# Shaping a minibinder against a Croceivirga CAP domain

The target is a CAP domain-containing protein from Croceivirga, and the surface of interest centres on a strand running from V105 to K113. Beside it lie a loop carrying L86, H88, D89 and F90, a helix spanning F91 to S99, and another helical patch that includes P129, P130, H131 and T134.

Target sequence: MKPNGLLLLFLVFLTVFTSCSKTELVEDEEIYETTALLTMSTSEEDLFNMVNTHRVEMGLNKLEFSSEAYKYAEEHNEYMIEQNKLSHDFFSSRASNLSNETGAVYVGENVAKEYNTNLGAFQGWYNSPPHRKTMEGEFTHAAVSIVVSPRGVPYFTQIFYRK

Starting binder sequence: MNEILSQPMFLNGNTIVIEAWAKDEEEAEEIIEEIIEDVEELYPGEEIEVEVEVEEEDGYLKLTITFTFLN

This is the structural model for those sequences.
Amino acid sequence: MKPNGLLLLFLVFLTVFTSCSKTELVEDEEIYETTALLTMSTSEEDLFNMVNTHRVEMGLNKLEFSSEAYKYAEEHNEYMIEQNKLSHDFFSSRASNLSNETGAVYVGENVAKEYNTNLGAFQGWYNSPPHRKTMEGEFTHAAVSIVVSPRGVPYFTQIFYRK
Amino acid sequence: MNEILSQPMFLNGNTIVIEAWAKDEEEAEEIIEEIIEDVEELYPGEEIEVEVEVEEEDGYLKLTITFTFLN
């Protein structure tokens, strides 16, 4: 066992707590990295909530946000923007990595682009039976990423998984 | 707006199951080929048995592709 790993981290954290004017931190960069890397924007959260509202209306469970799924959804949006093409390229790799990080045993993905509004994207998926079935699947966690290309085209990726 | 592909992937034991939906047989063949290629690239050198099932669902072709890893 490593008895002193905490001691090294505490060294930085200790200086934070001993000063009345020091509001640091504990600061350490872990707090900032977690916050900066793992939260949805307001627009992404809005679309995520639309999915959960729909699931509840159908008698299904609400999905918990997953920062791991969010990372992969954002990376895939960036890939699709670079390719200028909607696709599920490399989905098997995303699902495998997500499974290794979270214990997921079932993963689903929906993609869309060029919708002007979150409602438009949601309705596009809802009115397409395969995409609707994915949103209504037996999942426990999800994330939504929205990335706007340099040309102003929004790309949308939903990732869902069951733990 | 080509988001027909919804790819559920079940990862348990020595088996991977991928589901996808295609609008017709031509798209189904393309999807199956891409999925098989992607899984084989992810697990190079593995001995894998592949099974493909196709059934009609809501006017789409539902594809179920099962990869069994042979030890």

All structures and outcomes here come from computation, not from measurement. Each step makes one or more substitutions in the current lead, the best design so far, and is compared with it. The binder has 71 residues, so every higher residue number belongs to the target.

## The binder's first two strands

Step 1. What happens to binding when the binder carries T15I? T15 sits in the second strand, and its contacts are unknown because the starting design cannot be placed reliably on the target.

Prediction: Binding probably stays level. The placement remains uncertain, and the starting design stays the current lead.

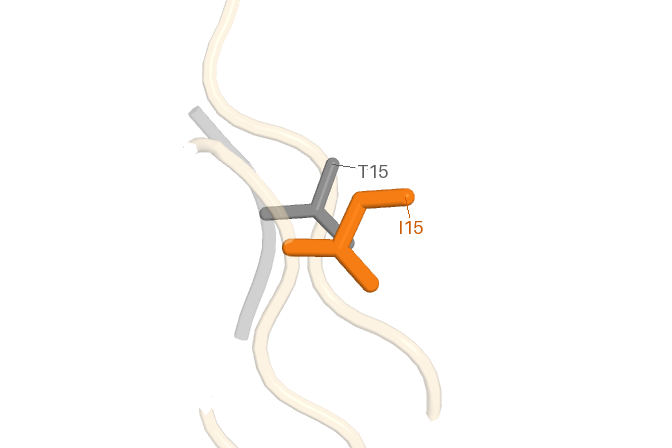
T15I, with the old side chain gray and the new one orange; target residues, blue in close-ups, are too distant to appear here. Each close-up shows one of several predicted models, with close polar atoms joined by dashes; the text counts only contacts that most of the models share.

Step 2. Which label fits L5V: beneficial, detrimental or neutral? L5 lies in the first strand, with no established target partner.

Prediction: Neutral. The smaller, branched valine leaves the binding position unresolved and is not kept.

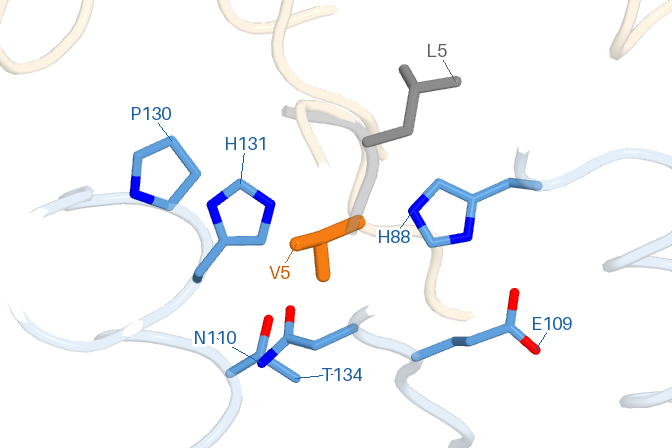
L5V, with target residues including H88, N110 and H131.

Step 3. Is S6N positive, negative or null for affinity? S6 is next along the strand, and its contacts are likewise unknown.

Prediction: Negative, most likely. There is no dependable interface to explain why asparagine fares worse, and serine stays.

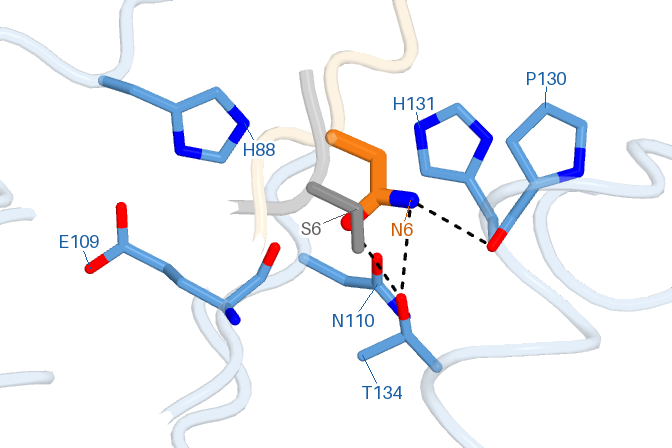
S6N, with target residues including N110, H131 and T134.

Step 4. Does binding drop with Q7I, F10E and L11I together? All three are first-strand positions with no assignable contacts in the current lead.

Prediction: Yes, it drops. The variant also lacks a settled position, and no single substitution can be blamed. All three are discarded.

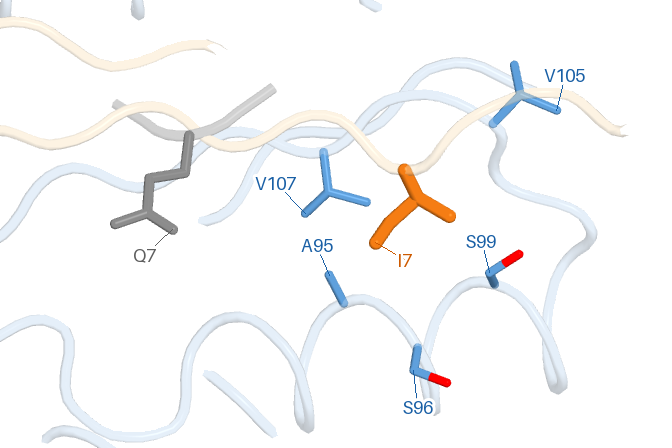
Q7I, with the old binder laid onto the new pose and target A95, S96, S99, V105 and V107 drawn.

Step 5. In which direction, if any, does binding move with L5Y, S6T and E34K? L5 and S6 are in the first strand and E34 is in the first helix, none with known partners.

Prediction: Upward, by a large margin. This variant becomes the current lead.

The binder now has a defined position. Y5 rests against target H88 and V111 and pairs its backbone with that of V111. The backbones of Y5 and T6 both hydrogen-bond to target H88 and H131. T6 also bonds to N110, T134 and the backbone of E109, and nestles against P130 and H131. K34 lies against target D89.

Threonine favors strand geometry while keeping a hydroxyl, and lysine removes a negative charge near an aspartate. Either could help, but this step cannot divide the credit among the three substitutions.

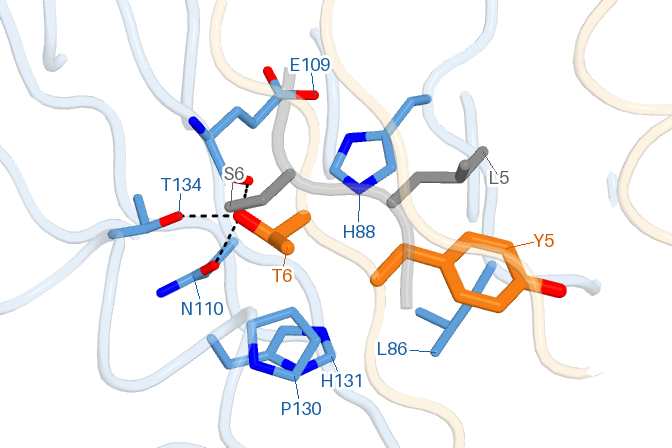
L5Y and S6T, with target residues including L86, H88, N110, H131 and T134.

## The rim of the interface

Step 6. Are M1G, V39W and D58M tolerated without loss of affinity? Loop residue M1 grazes target K113 and E114, helix residue V39 just reaches S92, and loop residue D58 rests on P129.

Prediction: No, much affinity is lost, and the current lead stands. G1 only brushes K113, W39 presses against S92, and M58 still meets P129. A bulky tryptophan may be hard to accommodate, but these modest contact changes do not identify the cause.

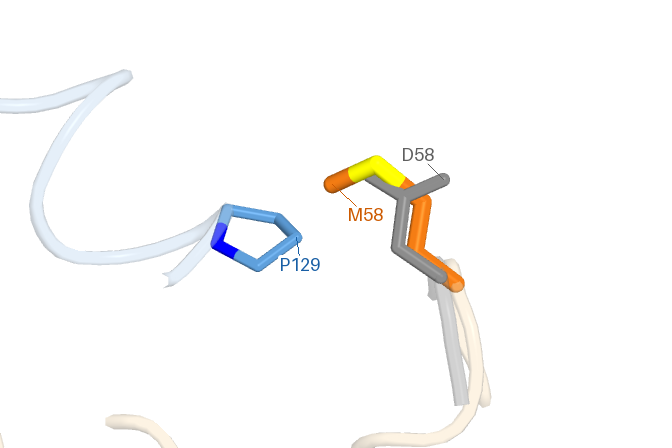
D58M, with target P129.

## Along the target's strand and the adjoining helix

Step 7. What happens to binding when the binder carries P8V? P8, in the first strand, lies against target Y106.

Prediction: Binding probably improves greatly, and V8 joins the current lead.

Valine keeps the Y106 contact and adds target G108. Elsewhere on the strand, binder E3 gains a backbone pairing with K113, I4 meets A112, and the Q7 backbone bonds to H88. Proline lacks an amide hydrogen and disrupts regular strands, whereas valine suits them, so the whole segment probably aligns better with the target's strand.

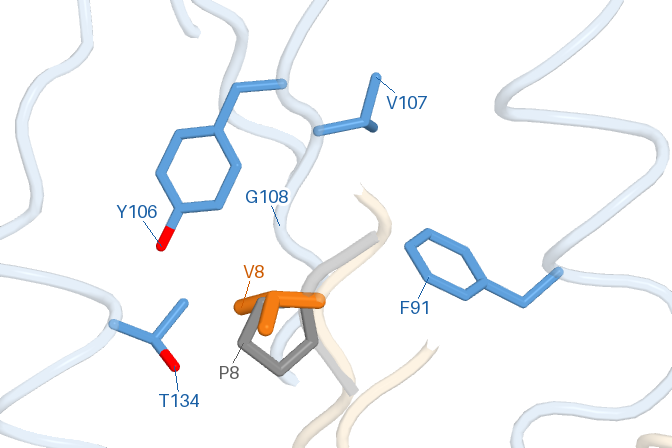
P8V, with target residues including Y106, V107 and G108.

Step 8. Is M9E beneficial, detrimental or neutral? First-strand M9 sits against target F91, S92 and A95 and pairs its backbone with V107.

Prediction: Detrimental, so methionine stays. Glutamate keeps the pairing, still meets F91 and S92, and adds a hydrogen bond to S92. However, it loses A95, and binder Y43 loses its bond to target S96. The new bond probably cannot repay the cost of placing a charge on a partly nonpolar patch.

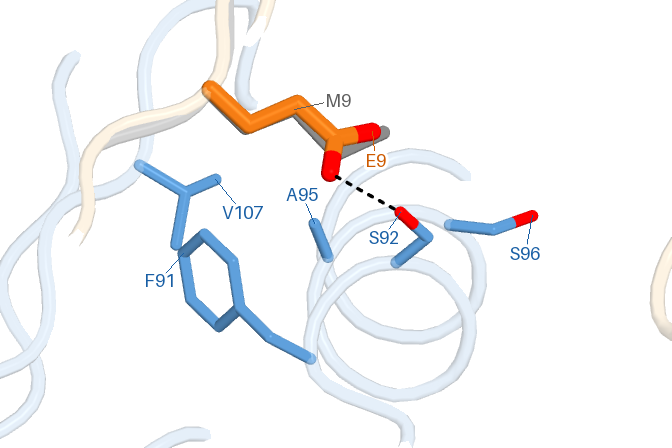
M9E, with target F91, S92, A95, S96 and V107.

Step 9. How does Q7N rate for affinity: positive, negative or null? Q7 leans on target H88 and F91, while its backbone bonds to H88 and pairs with E109.

Prediction: Negative, most likely, and glutamine is retained. Asparagine keeps the same partners. Binder E3 gains contact with target L86, but I4 leaves A112 and V8 leaves G108. Asparagine is shorter and less suited to strands, so it may shift its neighbours.

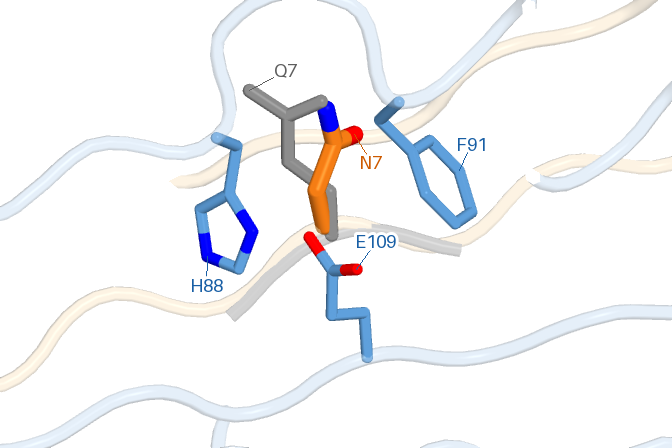
Q7N, with target H88, F91 and E109.

Step 10. Does binding drop in the I18K variant? I18, in the second strand, makes only glancing contact with target S92.

Prediction: Yes, it drops sharply, and the substitution is rejected.

K18 touches and hydrogen-bonds to S92, and binder D38 gains a bond to that residue's backbone. Yet V8 loses target G108, Y43 loses its bond to S96, and K34 leaves D89 and sits near the like-charged target K85. Replacing a hydrophobic residue with a charged one may disturb how the binder's helix sits against its sheet.

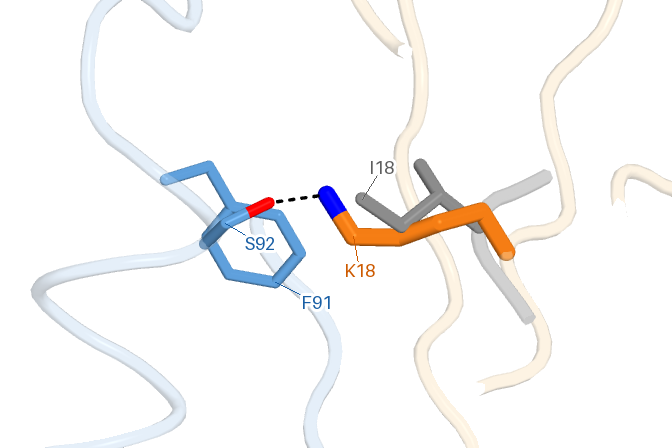
I18K, with target F91 and S92.

## The start of the first strand

Step 11. Which way, if at all, does E3Y move binding? E3 lies against target K113, and their backbones are hydrogen-bonded.

Prediction: Downward, so E3 remains. Tyrosine only skims target L86, V111, A112 and K113. The backbone bond disappears, as does the contact between binder V8 and G108. The large ring may loosen this end of the strand, and it gives up a negative charge near a lysine.

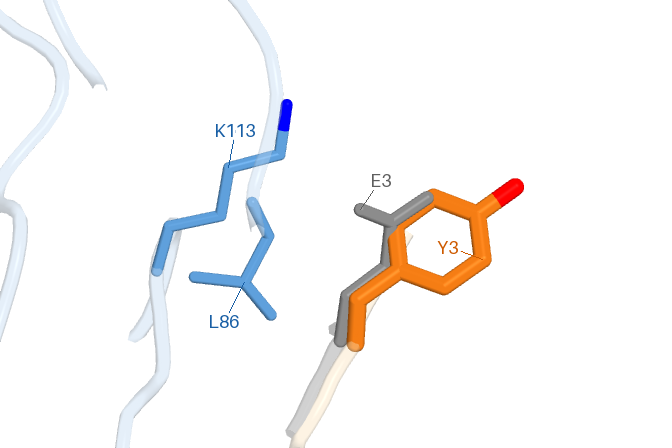
E3Y, with target L86 and K113.

Step 12. Can the binder take N2A, Y5I and T6A without losing affinity? Loop residue N2 bonds to the target E114 backbone and touches Y115. Y5 contacts L86, H88 and V111, pairing with the last. T6 bonds to E109, N110 and T134 and rests on P130 and H131. The backbones of Y5 and T6 also bond to H88 and H131.

Prediction: No, affinity is lost, and the current lead is unchanged.

A2 has no lasting contact, while I5 and A6 merely brush the target, without the former hydrogen bonds. Losing the threonine hydroxyl is a plausible cause, but its effect cannot be separated from the other two changes.

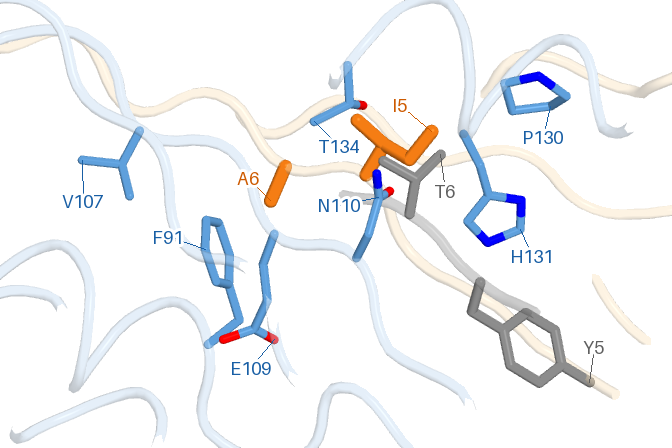
Y5I and T6A, with the old binder laid onto the new pose and target residues including E109, N110, H131 and T134.

## Facing the target's L86 to F90 loop

Step 13. What happens to binding with Y5L? Y5 lies against target L86, H88 and V111, and its backbone bonds to H88, H131 and V111.

Prediction: Binding probably stays level, and the current lead keeps Y5. Leucine preserves all these contacts and also reaches target S87. The aromatic ring therefore seems dispensable in this design.

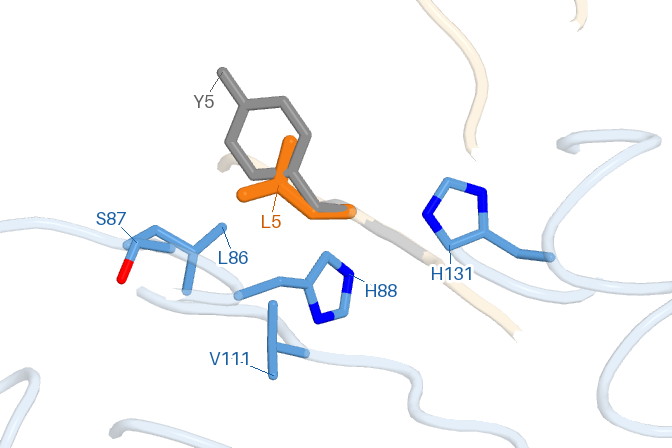
Y5L, with target L86, S87, H88, V111 and H131.

Step 14. Which label suits D38F: beneficial, detrimental or neutral? D38, in the first helix, touches target F90 and hydrogen-bonds to its backbone.

Prediction: Detrimental, and strongly so. Aspartate stays.

Phenylalanine meets target D89 and F90 but cannot make the hydrogen bond. Binder K34 trades its packing against D89 for a salt bridge, while also coming close to the positive target K85. The lost bond and this repulsion probably outweigh the new contacts.

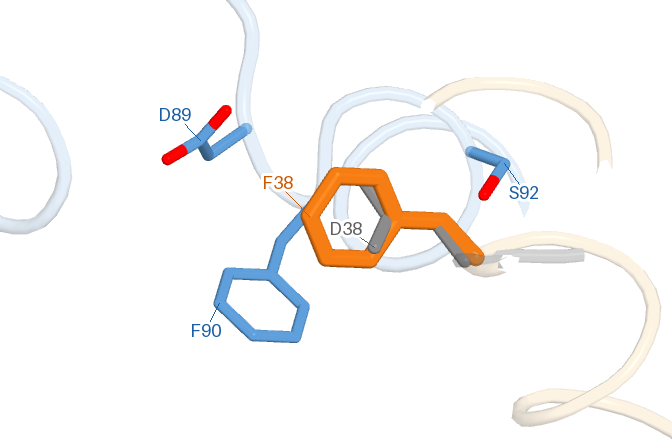
D38F, with target D89, F90 and S92.

Step 15. Is Y5G positive, negative or null for affinity? It removes the side chain from a residue that rests on target L86, H88 and V111.

Prediction: Positive, most likely. G5 enters the current lead.

Glycine gives up that packing but keeps the backbone bonds to H88, H131 and V111. Binder E3 now reaches L86, while Q7 loses its backbone bond to H88. This position seems to work mainly through its backbone, and removing the side chain may let the strand settle more comfortably. The contacts alone do not fully explain the gain.

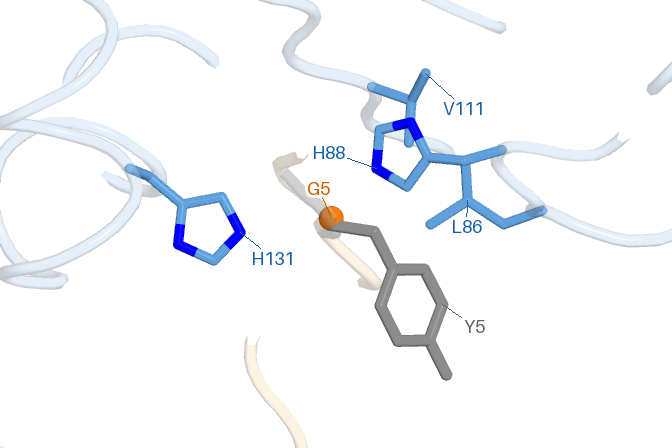
Y5G, with target L86, H88, V111 and H131.

Step 16. Does binding drop with G5N? G5 meets target H88, H131 and V111 through backbone hydrogen bonds alone.

Prediction: Yes, it drops, so glycine stays.

Asparagine keeps those bonds and leans on H88. Binder Q7 regains its bond to H88, and E3 moves from target L86 back to K113, much as with tyrosine. This fits the idea that a side chain here, polar or not, hinders the arrangement glycine allows.

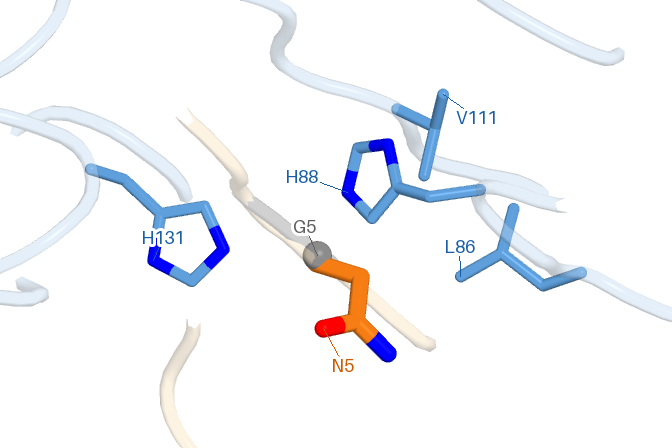
G5N, with target L86, H88, V111 and H131.

## The whole interface

The best design overall comes from step 15 and carries L5G, S6T, P8V and E34K relative to the start. Its interface is confidently modelled, and it is predicted to bind far better than the starting design.

Final binder sequence: MNEIGTQVMFLNGNTIVIEAWAKDEEEAEEIIEKIIEDVEELYPGEEIEVEVEVEEEDGYLKLTITFTFLN

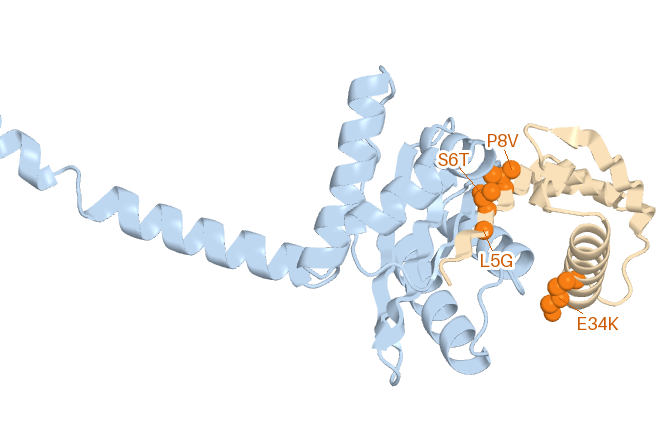
The final complex, with the target pale blue, the binder pale orange and the side chains that differ from the start as orange spheres.

The predictions favor a binder strand that pairs with the target's strand, here through binder positions 3, 5, 7, 9 and 11 opposite target K113, V111, E109, V107 and V105. Single substitutions support valine over proline at position 8 and glycine at position 5. They also favor keeping glutamate at 3, glutamine at 7 and a nonpolar methionine at 9, against target F91 and A95.

Around this pairing, the favored design keeps a hydrophobic I18 and a D38 that bonds to the target F90 backbone. Binder T6 fits the polar site at target N110 and T134, and K34 sits beside D89, although neither substitution is tested alone.

The predictions disfavor proline within the pairing strand, the charged residues tried at 9 and 18, the aromatic rings tried at 3 and 38, and asparagine at 5, 6 or 7. They also warn against gaining a local contact at the expense of backbone hydrogen bonds or the fit of neighbouring residues.